# A nanobody against a bacterial nucleotidyl transferase domain

The starting design is a 120-residue nanobody (VHH) modelled against a bacterial polymerase nucleotidyl transferase domain-containing protein.

Target sequence: MLTPEERTSLDLIRAELEALLAPRRPRLILFGSKARNEETPDSDTDVAIIVPGLDRTLRQKIIEIIVRIEVERVTPLSTLILDAEEFERLKRRERRLALDIEREGIPL

Starting design: ELQLVESGGGLVQAGGSLTVSCAASGDVSGIQVMGWSRQAPGKERELVAEIFDKGTIYYADTVKGRFTISRDNAKNTLYLQMNSLKPEDTAMYYCAALAFNRRGFLIFHWGQGTQVTVSG

Structure prediction before any mutation:
Amino acid sequence: MLTPEERTSLDLIRAELEALLAPRRPRLILFGSKARNEETPDSDTDVAIIVPGLDRTLRQKIIEIIVRIEVERVTPLSTLILDAEEFERLKRRERRLALDIEREGIPL
Amino acid sequence: ELQLVESGGGLVQAGGSLTVSCAASGDVSGIQVMGWSRQAPGKERELVAEIFDKGTIYYADTVKGRFTISRDNAKNTLYLQMNSLKPEDTAMYYCAALAFNRRGFLIFHWGQGTQVTVSG
């Protein structure tokens, strides 16, 4: 379960990413133990950010958004930034990480 | 495990200068950005400055022209040189980093902070 602080930070990240990527849309997906309701006090908050057309320049801009919001709000996250086509490829090859995101992920 | 330890805080008079340092140790190879934030009593934490792996630098408007961020890659140490200090700069200063771990996750790290107090 996300804390109110984590939810707010993720909402802010999503809003800035949507503005950056328009008309393309990112997918932000909570996964891991918090998506399964199996978290402990030490559990990471695992979030996948799936981005159409991800390249090195866009990745850098996304990191800038993430670092600013996480620092200003003191909300440490564990983020995985993936290109949308690469994510589809990982799913087709049945890689565990991609399947975990697909099967248990909660869209944010 | 990436670890960040700040040092160099202290008491300084208004108009003075001070440099704070942040030593990074452990798994430093994945660092994408390092920076400084600060929190004054009763206020929200604010981003002060950051330096990206490729050298891009950001400064908050409240410190621009007075503060200089730099990184010594050989020592894995981040610096914040603070000049023309004002009482309003009094805060706990925190080092932060975003770094890829071995699984490709971008992980946020911070230290325990170092106190800067500007009197007068």

Numbering runs sequentially along each chain and follows no antibody scheme. Every structure and outcome here is a computational prediction, not a laboratory measurement.

The nanobody sits across a target helix and the neighbouring strands. Its V33 (CDR1), F52 (CDR2) and L98 (CDR3) gather around target V67 on the helix, while its F108 (CDR3) and framework L47 meet target V71. Also in CDR3, F105 lies against the strands and L106 forms a backbone hydrogen bond with target T79. Each variant is built on, and compared with, the best design so far, called the parent.

## The helix face and the strands beside it

V33K appears strongly detrimental to predicted binding. Binder V33 rests against target V67, and with lysine there the complex has no reliable predicted arrangement. A long, charged side chain probably fits poorly against this nonpolar part of the helix.

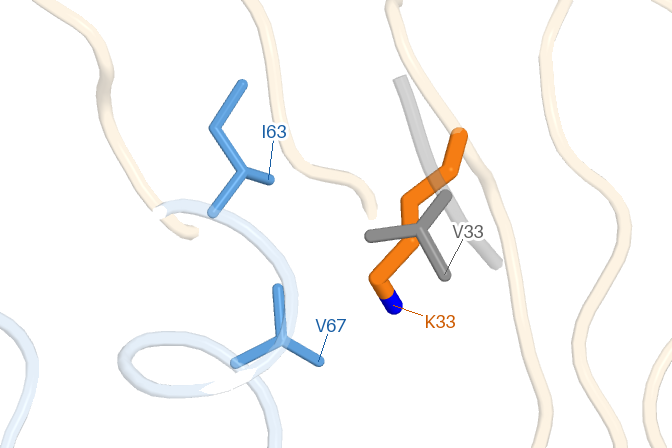
V33K beside target I63 and V67, with the old side chain gray, the new one orange and target residues blue. Each close-up shows one of several predicted models, with close polar atoms joined by dashes; only those that persist from model to model count as bonds in the text.

The predicted affinity of F105S/F108K comes out far behind the parent's. Binder F105 contacts target F31, S78, L80 and L97, while binder F108 covers target E70, V71 and P76. The variant cannot be placed with confidence. Losing two aromatic rings plausibly strips away much hydrophobic contact, but their separate costs are unknown.

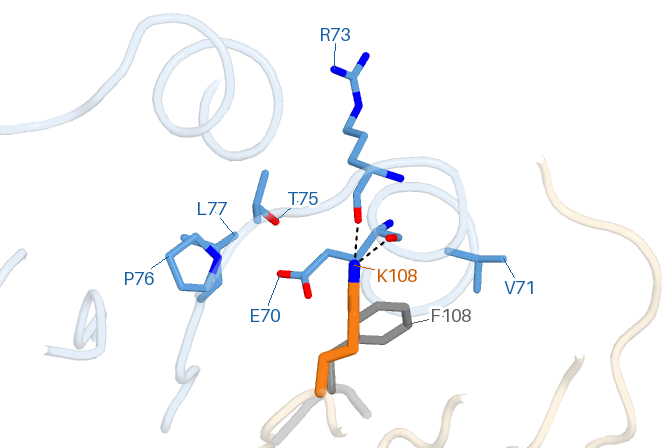
F108K with target E70, V71, R73, T75, P76 and L77.

Checked in silico, L106V looks like a downgrade. The binder's leucine leans on target I63 while its backbone pairs with target T79, and valine yields no dependable pose. Valine is also hydrophobic, but it may be too short to reach the helix from the strand.

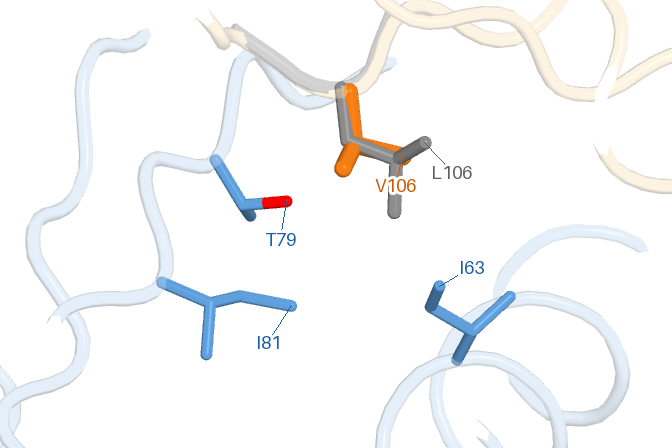
L106V with target I63, T79 and I81.

L106D leaves the nanobody a weaker predicted binder, again with an uncertain placement. Aspartate could in principle keep the backbone bond to target T79, so the likelier problem is a short, charged side chain beside target I63.

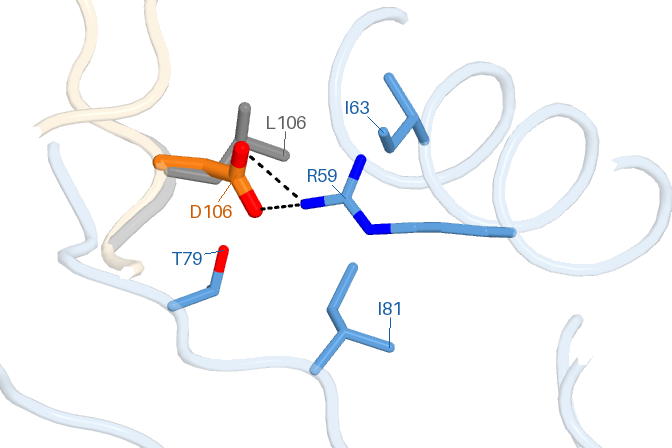
L106D with target R59, I63, T79 and I81.

F105N, placed in the parent, shifts predicted binding unfavorably. No trustworthy pose emerges to show the new contacts. A small amide is presumably a poor substitute for a ring nestled among target F31, L80 and L97.

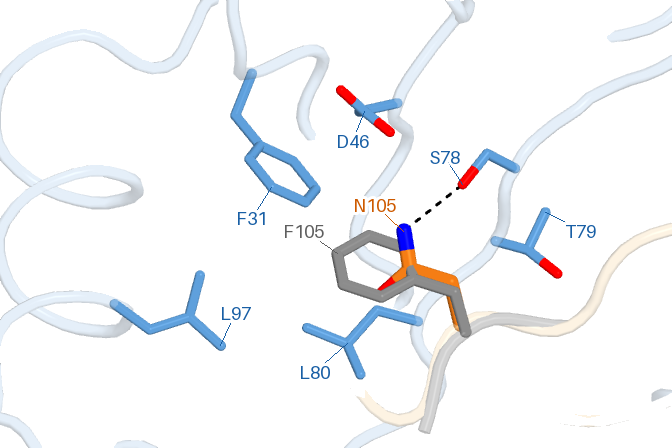
F105N with target F31, D46, S78, T79, L80 and L97.

F105R appears detrimental to modelled binding. Arginine still touches target F31 and forms a salt bridge with target D46, but gives up target S78, L80 and L97. Binder Q32 and L47 also lose contacts with the helix. The charge pair apparently cannot repay the lost packing.

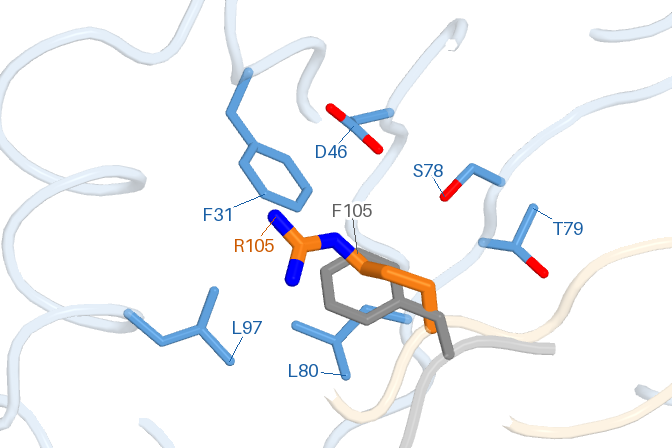
F105R with target F31, D46, S78, T79, L80 and L97.

## Around target R59, I63 and T79

The computed affinity of K54D/L106Y comes out about even with the parent's. Binder position 54 trades a like-charge approach to target R56 for a faint contact with target Q60. The tyrosine keeps the contacts with target I63 and the T79 backbone, reaches target I81 and hydrogen bonds to target R59. These additions bring no clear net gain, so the starting design remains the parent.

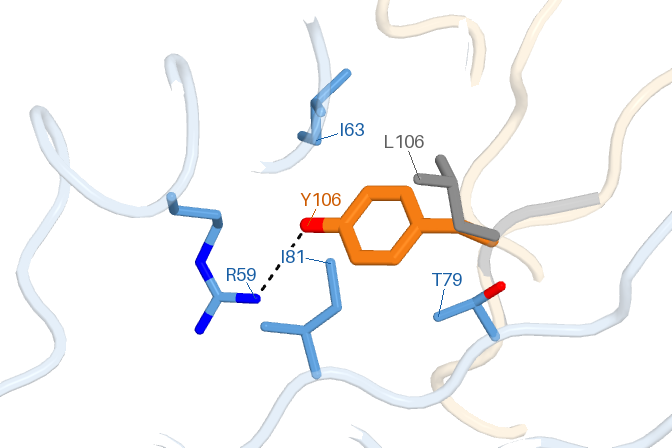
L106Y with target R59, I63, T79 and I81.

In silico, F100Q looks like an upgrade. Binder F100 only grazes target R59 and I63, and glutamine grazes R59 alone. Elsewhere, binder L106 gains target I81 and binder F108 gains target V67, while some contacts with target I63, E72 and P76 lapse. A polar residue may suit this lightly engaged position, though the contacts offer no clear explanation. F100Q is carried forward.

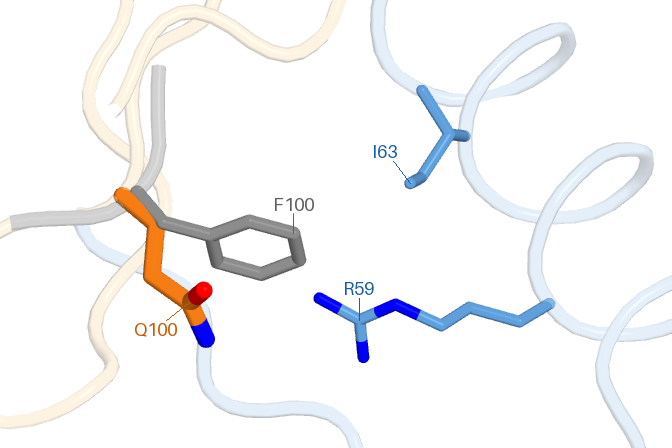
F100Q with target R59 and I63.

V33L/G104D makes for a weaker predicted binder. In this parent, V33 sits lightly against target I63 and V67, and leucine presses more firmly on V67. Binder position 104 skims target T79 and L80 both before and after. The contacts do not explain the loss, although glycine may allow a loop shape that aspartate resists.

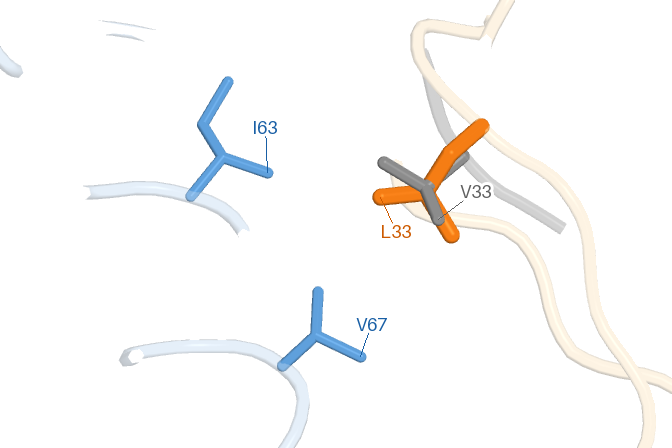
V33L with target I63 and V67.

N101D, placed in the parent, leaves predicted binding about where it was. Neither residue makes lasting contact with the target, so the added charge probably has little to act on. The mutation is not kept.

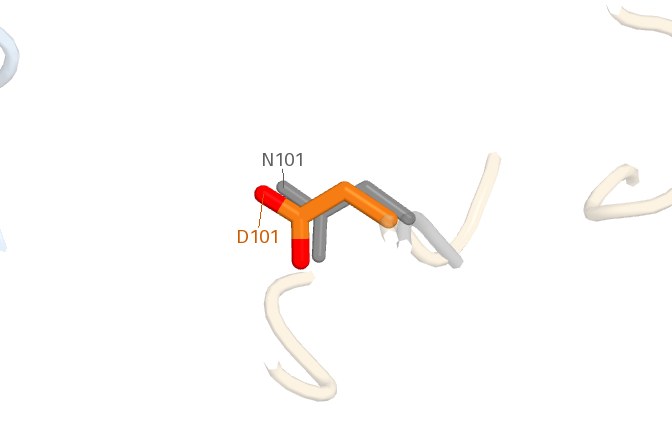
N101D, with no target residue close enough to be drawn.

Q32H/L106V appears severely detrimental to predicted binding. Binder Q32 just brushes target R59, whereas binder L106 engages target I63, I81 and T79. The variant has no reliable pose. L106V is a suspect because it hurts the starting design on its own, but the histidine's share cannot be separated.

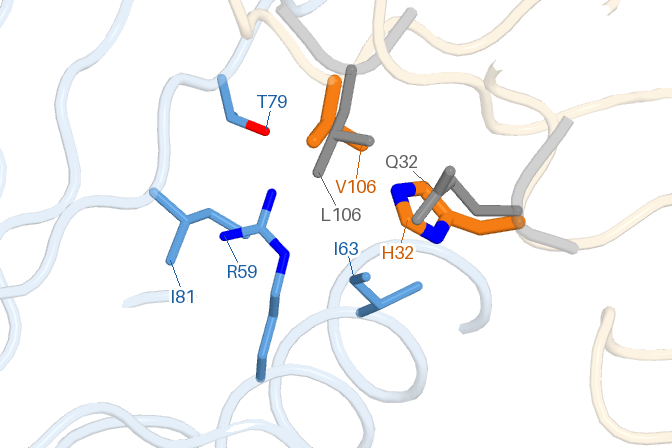
L106V and Q32H with target R59, I63, T79 and I81.

The modelled affinity of L106K/I107N falls far behind the parent's. Lysine preserves the contacts with target I63, I81 and T79, but brings a positive charge close to target R59. Asparagine keeps the isoleucine's contact with target S78 and adds a hydrogen bond to it. Repulsion is a plausible cause, although neither mutation is tested alone.

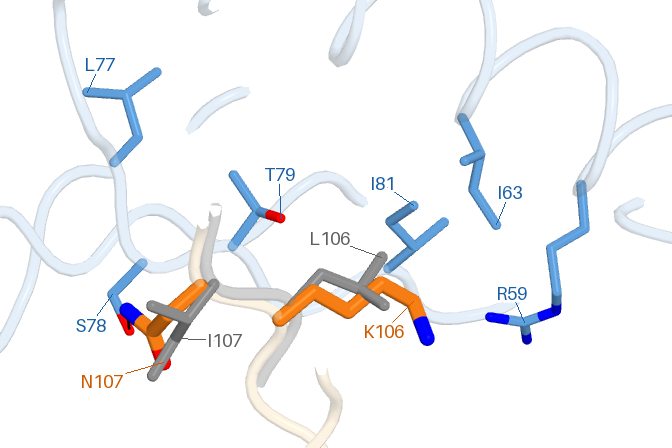
L106K and I107N with target R59, I63, L77, S78, T79 and I81.

## Along the helix and across to target S78

Checked computationally, F108L looks like a large upgrade. The parent's phenylalanine contacts target V67 and V71, while leucine settles against target E70 and V71. Binder L47 also gains a backbone hydrogen bond to target E72. A smaller hydrophobic side chain may let the framework seat better against the helix. F108L joins F100Q in the parent.

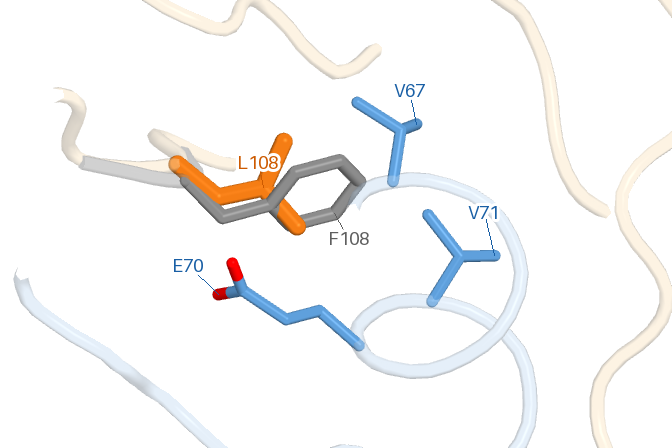
F108L with target V67, E70 and V71.

K54D/I107H leaves the nanobody a stronger predicted binder. Binder K54 lies against the like-charged target R56, whereas aspartate hydrogen bonds to target Q60. Histidine retains the contact with target S78 and adds a hydrogen bond. Meanwhile, binder R45 loses target V74, and binder E50 comes near the like-charged target E64. Either mutation could supply the gain, since neither is isolated, and both are carried forward.

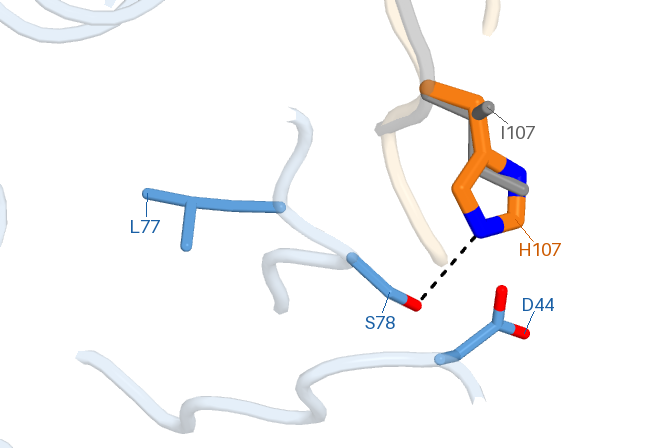
I107H with target D44, L77 and S78.

L108D, placed in this parent, shifts predicted binding sharply for the worse. Leucine's packing against target E70 and V71 gives way to a negative charge beside E70, and binder L47 loses its hold on target R68 and E72. Together with F108L, this suggests that a smaller side chain helps here provided it stays nonpolar.

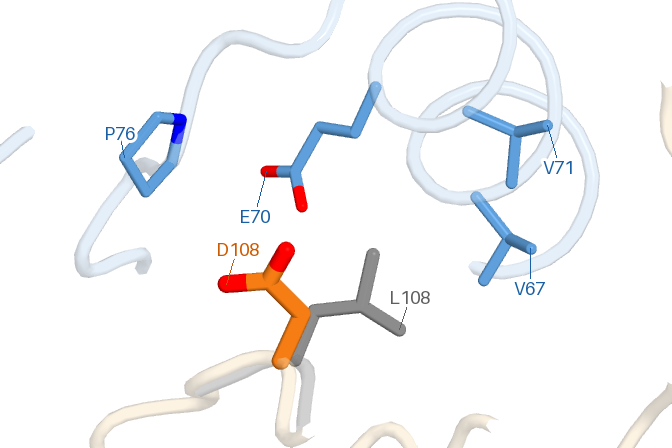
L108D with target V67, E70, V71 and P76.

V33I/G104L appears detrimental to computed binding. Isoleucine makes firmer contact with target I63 than valine does, while binder L104, like glycine, only skims target T79 and L80. Binder L47, F105 and L108 lose contacts with target E72, D46 and V71, respectively. Extra bulk at either position may nudge the rest of the interface out of place.

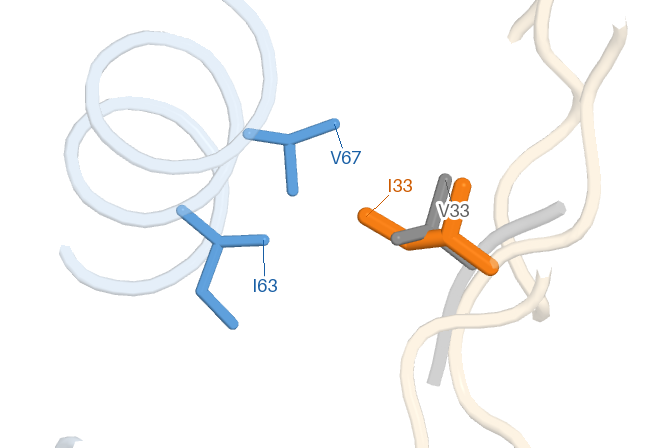
V33I with target I63 and V67.

The predicted affinity of E50K comes out behind the parent's. Lysine turns the like-charge approach to target E64 into a salt bridge, but binder R45 loses target V71 and binder L47 loses target R68 and E72. As with F105R, the new charge pair seems to be worth less than the contacts lost. The parent keeps E50.

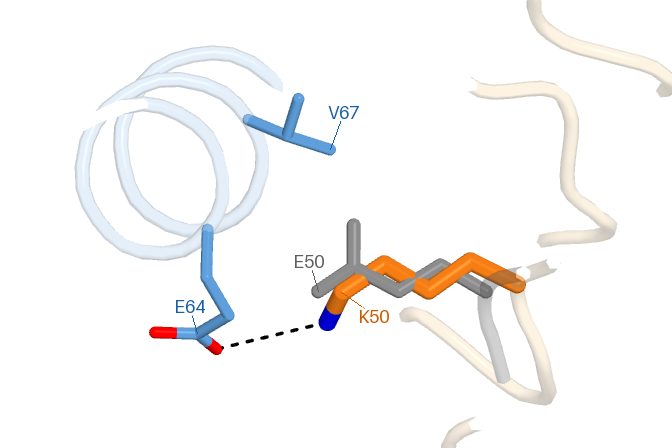
E50K with target E64 and V67.

## The whole interface

The best design in the series is K54D/F100Q/I107H/F108L. It is predicted to bind far better than the start, and its interface is modelled with confidence.

Final design: ELQLVESGGGLVQAGGSLTVSCAASGDVSGIQVMGWSRQAPGKERELVAEIFDDGTIYYADTVKGRFTISRDNAKNTLYLQMNSLKPEDTAMYYCAALAQNRRGFLHLHWGQGTQVTVSG

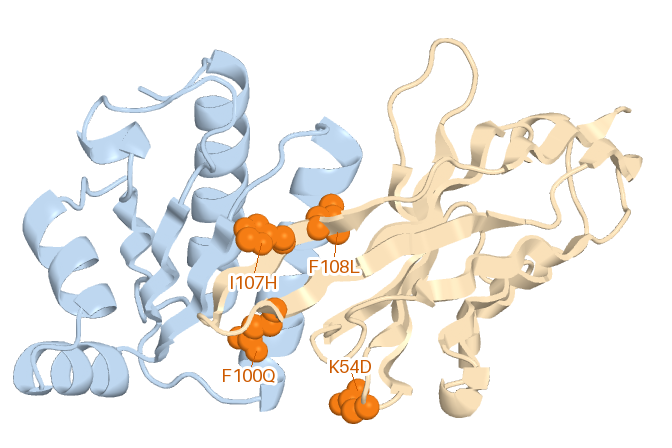
The final complex, with the target pale blue, the binder pale orange and side chains that differ from the start as orange spheres.

The predictions favor a hydrophobic interface carried by CDR3. On the binder, that means an aromatic F105 against target F31, L80 and L97, and a compact, nonpolar L108 against target E70 and V71. Binder position 106 does best with a sizeable uncharged side chain, such as leucine, that reaches target I63 and I81 while its backbone pairs with target T79. Binder L47, F52, L98 and W110 add packing along the helix, though no variant tests them.

Around this core, the predictions favor polar binder residues: glutamine at 100 and, as a pair, D54 and H107, which hydrogen bond to target Q60 and S78. They disfavor charge at binder positions 33, 105, 106 and 108, enlarging 33 and 104 together, and salt bridges gained at the expense of existing packing.